The starting design is a 76-residue minibinder that meets its target, a bacterial DUF5069 domain-containing protein, with its second helix, its first strand and its C-terminal tail.

Target sequence: MKIPGLRSDYEQIGGLVYFGRMLDKIRLKAAGKLPADFYTGTADRTHFDARCCTFLHVAYDALTARVLQGGSDEEILQWCFEHGRRPSTDEIEIWNGFMTKRGWRDGGSPELAQAKRAAGLANRDDIQTWFDLHIAEEA

Starting binder sequence: SEEPVEVELDEELQRMVEDFLEEFRNAPDEEKDAIVNEFRERYVKKLREKEYPVYAVVERHGDTASITYYPRLKRQ

Backbone model:
């Protein structure tokens, strides 16, 4: 089921996958429009919000405050570079490669299997990554 | 750890389950897997739309089918 205002994990901001979706979740939650079954934040360090904040060296709460001040996604990413760090081109490629394949023969696979069952998609052997699960759930 | 739970279904969900079970019972054996797979995805989406605190696992057991409910998991 499509969620208005929520971009796919695959959408890129400054060449980075997921970052735009994280910003959408922050905005939707602040507006009371993010479904209650979405995880946000960094309590579980293996979840994507936490990984993205770790990658950029920003605190999630500080990022949330910055997002709610407004501005474009590109301005917010630039803020992340200034208050955290700017990844190299190679690091962006590694980030995108890890994130787009998360759940395929890696430490995320057992939780992906649970999430597929919870989504009614346990029979879908073609869904092998978290990003592809989200596409299927939100179609 | 995940344990099954009981849930009270509204009239629409009850009708969806009843219609599924009737379709499943009446279908030829070779169509039963497809009926279960289509219902599973549609029913789980409906539970989400209605903000039920559960998800459903729908399974075929030969000539019967089962629906089991579990506490909802969070998405990313």
């Amino acid at each position: 089921m499509k969620i208005p205002g929520l971009r796919s994990d695959y959408e890129q901001i400054g060449g980075l996958v997921y970052f735009g979706r994280m910003l959408d979740k922050i905005r939707l939650k602040a507006a009371g429009k993010l479904p209650a079954d979405f995880y946000t934040g960094t309590a579980d360090r293996t979840h994507f919000d936490a990984r993205c904040c770790t990658f950029l060296h920003v605190a999630y709460d500080a990022l949330t405050a910055r997002v709610l001040q407004g501005g474009s996604d590109e301005e917010i990413l630039q803020w992340c570079f200034e208050h955290g760090r700017r990844p190299s081109t190679d690091e962006i490629e590694i980030w995108n490669g890890f994130m787009t394949k998360r759940g395929w023969r890696d430490g995320g696979s057992p939780e992906l299997a649970q999430a597929k069952r919870a989504a009614g998609l346990a029979n879908r052997d073609d869904i092998q990554t978290w990003f592809d699960l989200h596409i299927a759930e939100e179609a | 750890s995940e344990e099954p739970v009981e849930v009270e279904l509204d009239e629409e969900l009850q009708r969806m389950v009843e219609d599924f079970l009737e379709e499943f019972r009446n279908a030829p054996d070779e169509e039963k897997d497809a009926i279960v797979n289509e219902f599973r995805e549609r029913y789980v989406k409906k539970l989400r739309e209605k903000e039920y605190p559960v998800y459903a696992v729908v399974e075929r057991h030969g000539d019967t089918a089962s629906i089991t409910y579990y506490p909802r998991l969070k998405r990313q």

Along the binder's helix, Asn37, Arg40, Glu41 and Val44 lie against the target stretch from Ala119 to Asn123, while Arg48 forms salt bridges with target Asp37 and Glu137. The strand's Tyr55 rests on target Arg117 and Ala118. The tail runs along target residues 36 to 39 and ends beside target His47 and Phe48.

All structures and changes in binding described here are computed by a model, not measured. Each trial is compared with the baseline, the best design up to that point.

## Trial 1: Arg48 and Gln76

The binder takes two replacements, Arg48 to Lys and Gln76 to Tyr. Arg48 pairs with target Asp37 and Glu137; Gln76 touches target His47 and Phe48 and hydrogen-bonds to Lys25 and the Phe48 backbone. Computed binding goes down sharply, and the model cannot place the binder reliably. Either replacement could be responsible, and neither is kept.

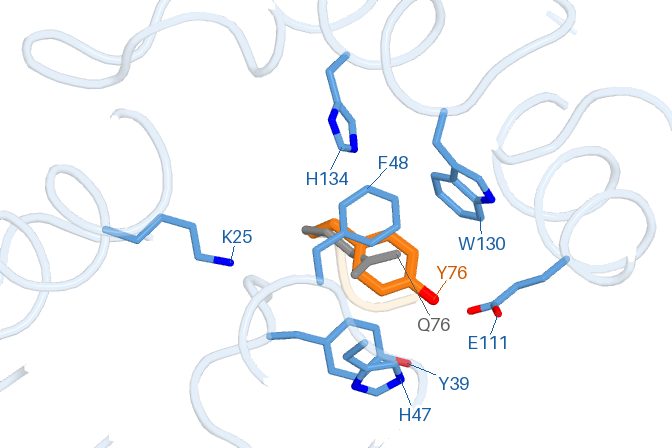
Gln76 to Tyr near target Lys25, His47 and Phe48, with the old side chain gray, the new one orange and target residues blue. Here and below, any dashes link polar atoms that lie close in one sampled model; some don't hold up in repeat predictions, and the text doesn't count them.

## Trial 2: Lys45

Lys45 to Arg alters a binder helix residue that only grazes target Met1, Ala136, Glu137 and Ala139. The design is predicted to bind better and becomes the baseline. Arg45 hydrogen-bonds to the backbone of target Ala136 and Ala139. Its guanidinium group reaches farther and offers more donors than lysine's amine, which probably suits the carbonyls at the end of the target's last helix.

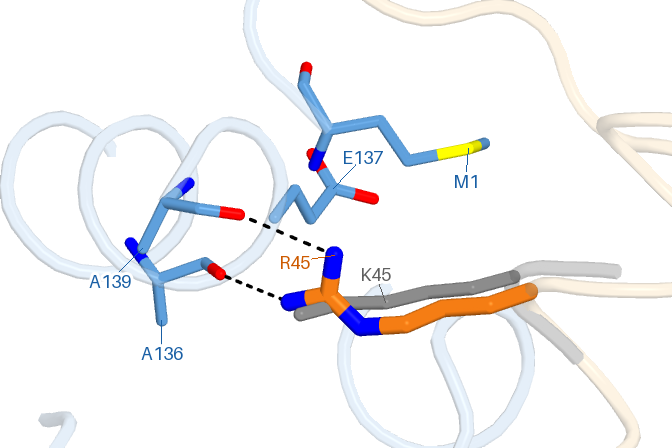
Lys45 to Arg, with target Met1, Ala136, Glu137 and Ala139.

## Trial 3: Glu41 and Ala56

This trial combines binder Glu41 to Asp with Ala56 to Arg. Glu41 rests on target Leu121, and Ala56, on the strand, brushes target Arg117. The pair is computed to be strongly unfavorable, with no dependable docking, and is dropped. Aspartate may be too short to cover Leu121, or the new arginine may crowd and repel Arg117.

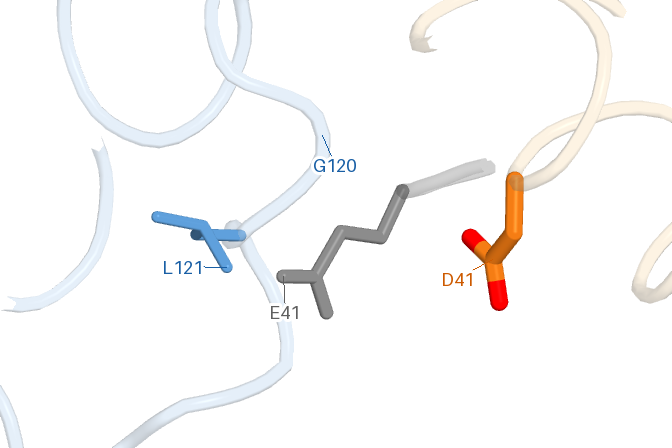
Glu41 to Asp, with target Gly120 and Leu121.

## Trial 4: Val44 and Lys74

Binder Val44, against target Ala119 and Gly120, goes to Glu, as does binder Lys74, against target Asp37 and Tyr39. The result is predicted to bind worse, so the baseline stands. Glu44 keeps only Ala119 and Glu74 only Tyr39, while hydrogen bonds from binder Arg40 to Asn123 and Arg45 to Ala136 disappear. A carboxylate may be unwelcome on the small Ala119–Gly120 patch, beside acidic Asp37, or both.

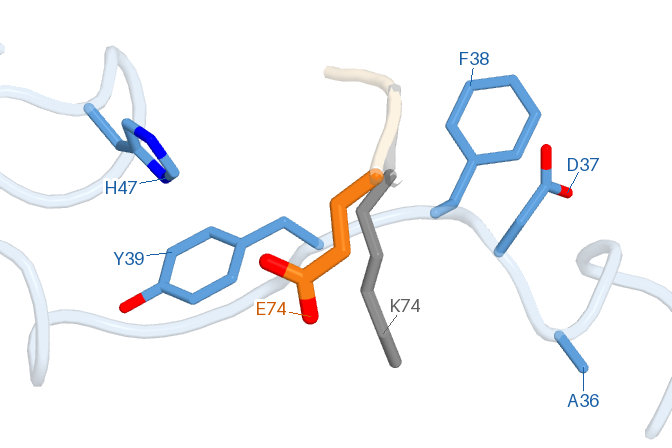
Lys74 to Glu, with target Ala36, Asp37, Phe38, Tyr39 and His47.

## Trial 5: Leu73

Leu73 to Glu puts a charge on a binder tail residue that lies against target Gln114 and Ala118. The replacement is predicted to be neutral and is not adopted. Glu73 only skims target Asp37 and Gln114, but binder Tyr55 gains a hydrogen bond to Gln114 and Arg75 settles against Asp37. These gains may offset the lost leucine contacts.

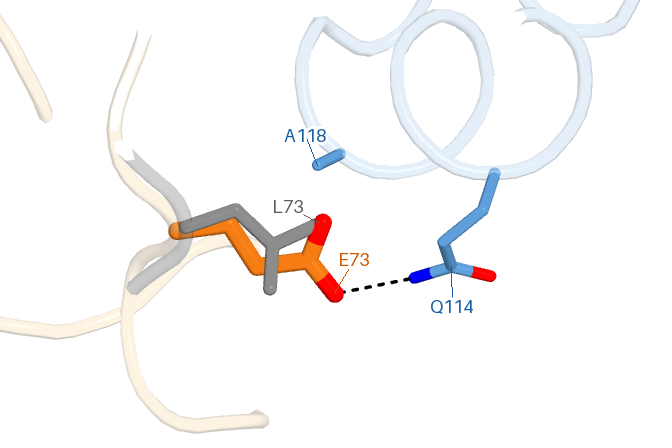
Leu73 to Glu, with target Gln114 and Ala118.

## Trial 6: Arg45

Binder Arg45 to Leu removes the side chain that bonds to the backbone of target Ala136 and Ala139. By the model, this design is far less likely to bind, and it is set aside. No reliable complex emerges. Leucine's side chain cannot donate hydrogen bonds, so the helix presumably loses an anchor.

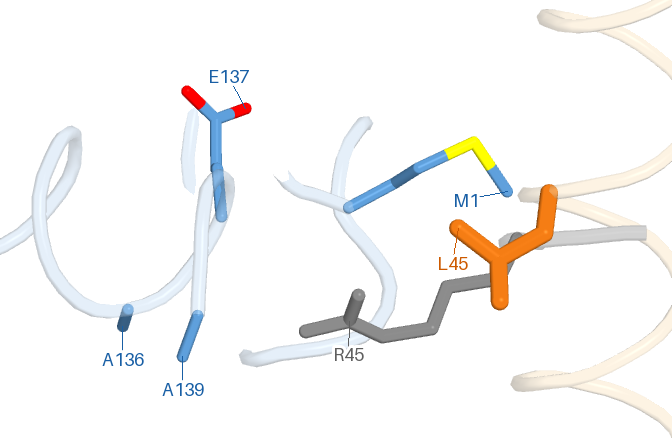
Arg45 to Leu, with target Met1, Ala136, Glu137 and Ala139.

## Trial 7: Arg72

In the binder's tail, Arg72 lies against target Asp37, and the replacement is Arg72 to Gln. Computed binding goes up, and Gln72 joins Arg45 in the baseline. The glutamine hardly reaches Asp37, while binder Arg48 gains contact with target Ala119. Arg72 had no salt bridge to lose, and removing it may ease crowding among the basic residues around Asp37, though the contacts do not settle this.

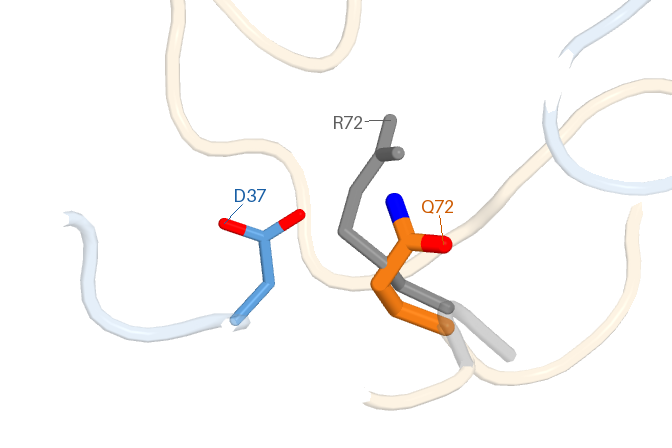
Arg72 to Gln, with target Asp37.

## Trial 8: Gln76

Gln76 to Phe makes the binder's last residue aromatic. The glutamine sits against target His47 and Phe48, bonding to the Phe48 backbone and, through its own backbone, to Lys25. The replacement is predicted to be strongly deleterious and is discarded. Phe76 keeps both neighbors and adds target Trp130 and His134, but the Phe48 bond is gone and its backbone bonds to Arg21 instead of Lys25. Extra aromatic contact apparently cannot replace the original polar pairing.

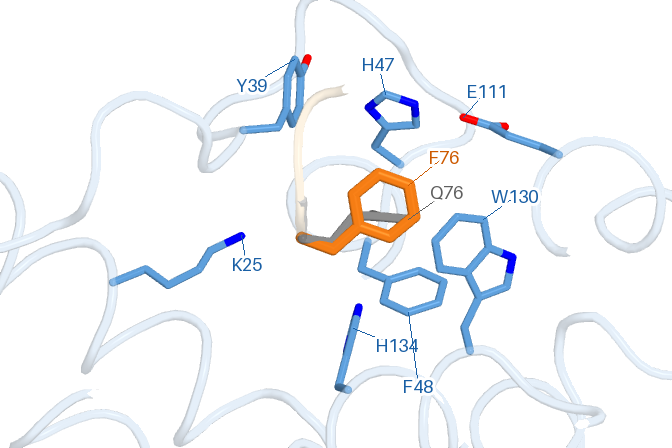
Gln76 to Phe, with target Lys25, His47, Phe48, Trp130 and His134.

## Trial 9: Arg45 and Arg75

The binder replacements are Arg45 to Phe and Arg75 to His. Arg45 bonds to the backbone of target Ala136 and Ala139. Arg75 forms a salt bridge with target Asp37, leans on Phe38, and pairs backbone to backbone with Asp37 and Tyr39. This design is predicted to bind much worse and is not kept. Its placement is uncertain, plausibly because two polar anchors go at once, but their effects cannot be separated.

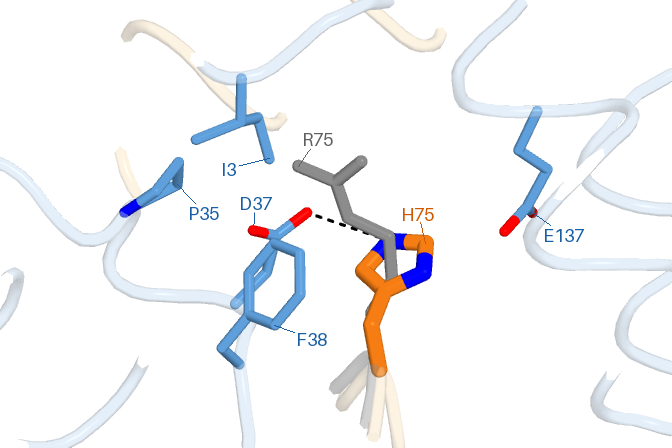
Arg75 to His, with target Asp37, Phe38 and Glu137.

## Trial 10: Arg40

Binder Arg40, which covers target Gly120 and hydrogen-bonds to Asn123, is replaced with Gln. The change is computed to be unfavorable, leaving the baseline as it is. Gln40 still touches Gly120 but makes no bond to Asn123, and binder Tyr55 loses contact with target Arg117. With nothing gained in return, these losses may explain the drop.

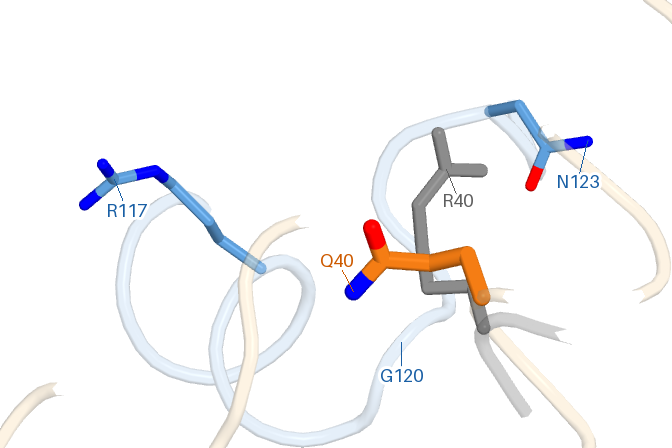
Arg40 to Gln, with target Arg117, Gly120 and Asn123.

## Trial 11: Arg75

Arg75 to Glu reverses the charge of the binder residue that pairs with target Asp37 and lies along Phe38 and Tyr39. Computed binding falls steeply, and the replacement is rejected. The model finds no convincing arrangement of the chains. Glutamate could in principle keep the backbone bonds, so repulsion from Asp37 in place of a salt bridge is the likely cause.

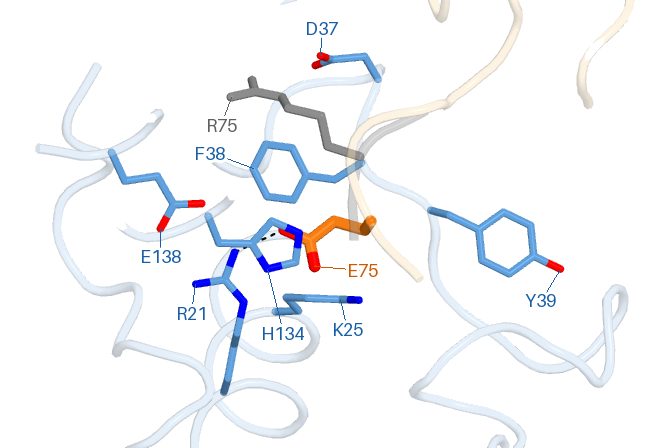
Arg75 to Glu, with target Asp37, Phe38 and Tyr39.

## Trial 12: Arg45

Binder Arg45 to Met puts a long, uncharged side chain where arginine bonds to target Ala136 and Ala139. The design is less likely to bind, by the model, and Arg45 stays. Met45 merely brushes target Met1, Ala119 and Glu137, suggesting that length without hydrogen-bond donors is not enough.

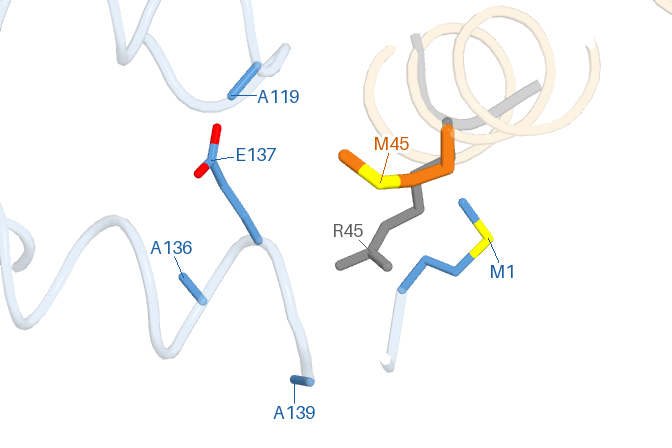
Arg45 to Met, with target Met1, Ala119, Ala136, Glu137 and Ala139.

## Trial 13: Asn37 and Arg75

Binder Asn37 to Ser comes with Arg75 to Ile. Asn37 touches target Asn123, and Arg75 holds target Asp37, Phe38 and Tyr39. Together the replacements are predicted to be highly deleterious, and neither is retained. The binder has no trustworthy position. Losing the Asp37 salt bridge would fit the other results at position 75, but Ser37 may contribute too.

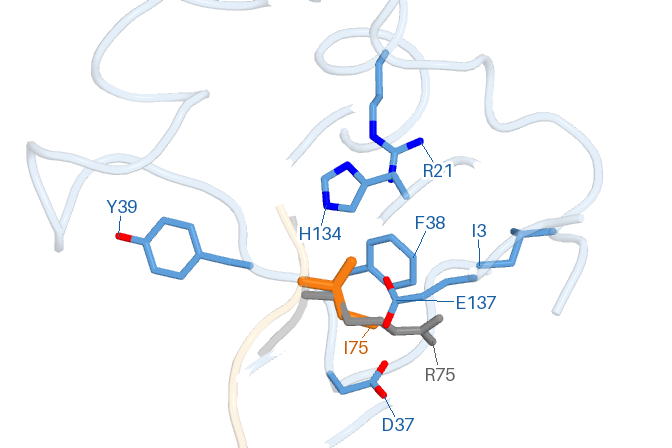
Arg75 to Ile, with target Asp37, Phe38 and Tyr39.

## Trial 14: Gln76

Gln76 to Leu swaps the binder's terminal residue, bonded to target Lys25 and Phe48, for a nonpolar one of similar size. It is predicted to bind worse and is not carried forward. Leu76 touches target Tyr39, His47, Phe48 and Trp130 but makes neither hydrogen bond, and binder Tyr55 leaves target Arg117. As with phenylalanine, polar pairing seems to matter more than added nonpolar contact.

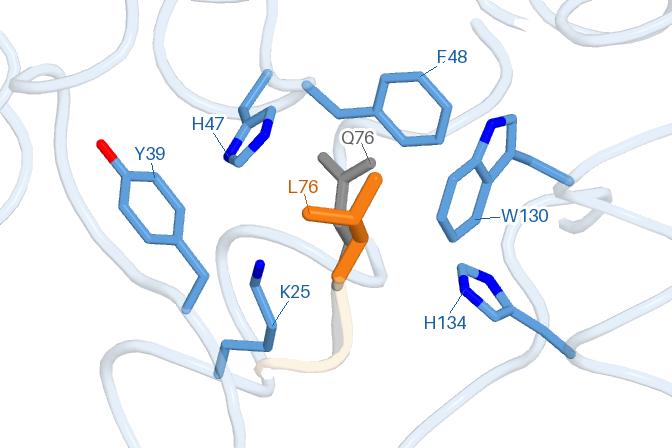
Gln76 to Leu, with target Lys25, Tyr39, His47, Phe48 and Trp130.

## Trial 15: Arg45

Binder Arg45 to Leu returns, now alongside Gln72, again removing the bonds to target Ala136 and Ala139. Computed binding goes down, and the baseline holds. Leu45 reaches only target Met1, while binder Asn37, Glu41 and Val44 lose contact with target Asn123, Leu121 and Gly120, respectively. This suggests that Arg45 helps seat the whole helix.

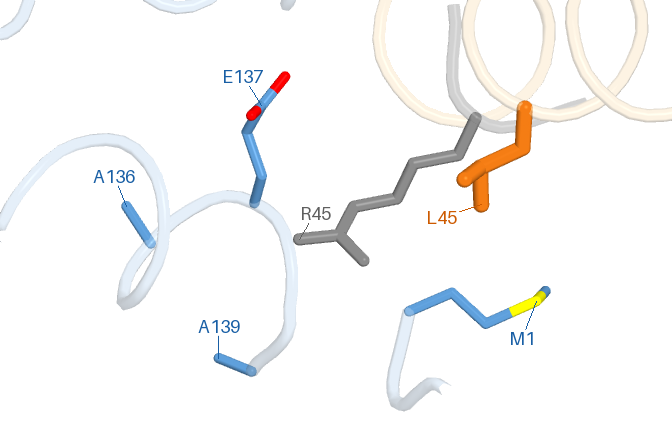
Arg45 to Leu, with target Met1, Ala136, Glu137 and Ala139.

## Trial 16: Arg40

Binder Arg40 to Leu places a branched hydrocarbon where arginine meets target Gly120 and Asn123. The model computes this to be unfavorable, and it is dropped. Leu40 keeps Gly120 without the Asn123 bond. Binder Asn37, Val44 and Lys74 also lose contact with target Asn123, Gly120 and Tyr39, respectively, so leucine may shift how the binder sits.

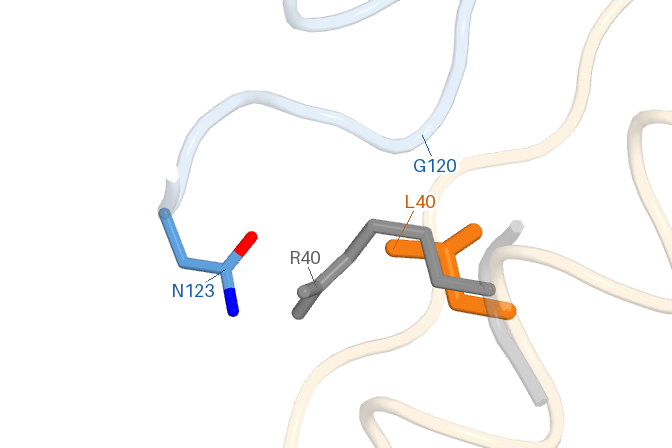
Arg40 to Leu, with target Gly120 and Asn123.

## Trial 17: Leu73

Leu73 to Asn puts a short amide at the binder position facing target Gln114 and Ala118. The design is predicted to bind far worse and is not kept. Asn73 touches only Ala118, although binder Tyr55 gains a hydrogen bond to Gln114. Asparagine may be too short to engage Gln114, but the contacts do not explain so large a drop.

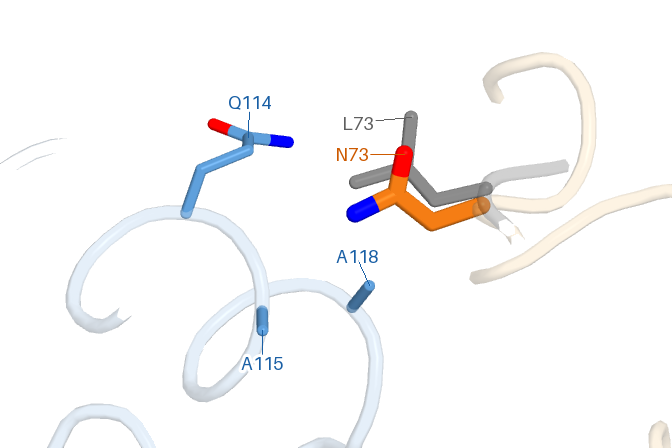
Leu73 to Asn, with target Gln114, Ala115 and Ala118.

## Trial 18: Arg40 and Leu73

Binder Arg40 to Ser is paired with Leu73 to Glu. Arg40 contacts target Gly120 and Asn123, and Leu73 contacts target Gln114 and Ala118. The combination is predicted to be beneficial and becomes the baseline. Ser40 keeps Gly120 without bonding to Asn123. Glu73 lies against Gln114 and hydrogen-bonds to it, and binder Tyr55 also bonds to Gln114 while leaving Arg117.

A small residue at 40 may let the binder settle so that Glu73 engages Gln114. However, Ser40 is never tried alone, and Glu73 alone is predicted to be neutral on an earlier baseline, so the credit belongs to the pair.

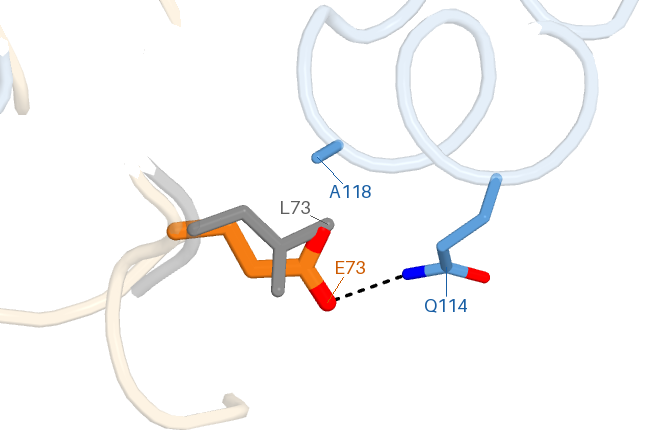
Leu73 to Glu, with target Gln114 and Ala118.

## The resulting design

The best design overall carries Arg40 to Ser, Lys45 to Arg, Arg72 to Gln and Leu73 to Glu. It is predicted to bind far better than the start, with a confidently modelled interface.

Final binder sequence: SEEPVEVELDEELQRMVEDFLEEFRNAPDEEKDAIVNEFSERYVRKLREKEYPVYAVVERHGDTASITYYPQEKRQ

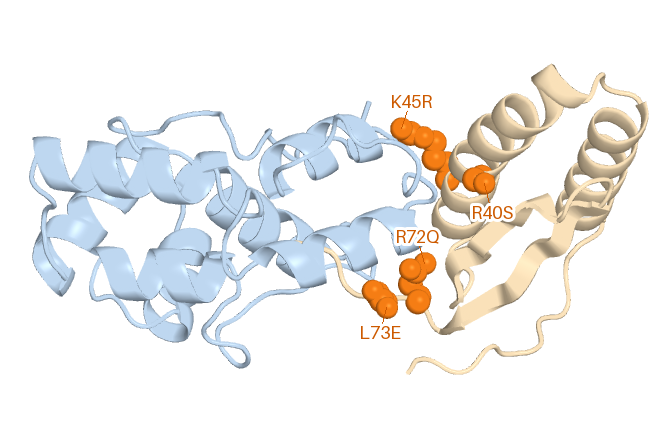
The final complex, with the target pale blue, the binder pale orange and side chains that differ from the start as orange spheres.

## What the target wants

The predictions favor well-placed polar anchors on the binder: Arg45 for the backbone of target residues 136 to 139, Arg75 for target Asp37, and Gln76 for the site around target Lys25 and Phe48. Binder Glu41, Val44, Arg48 and Lys74 also line the interface, though they are changed only in paired trials.

At binder position 72, the model prefers glutamine to arginine. It also favors Ser40 together with Glu73, where Glu73 and Tyr55 both bond to target Gln114. That Tyr55 bond is not sufficient, since it also appears with Asn73, and the bond from position 40 to target Asn123 is not essential.

The predictions argue against nonpolar side chains at binder positions 45 and 76, even when they touch more of the target, and against an acid at 75, asparagine at 73, or glutamine or leucine at 40.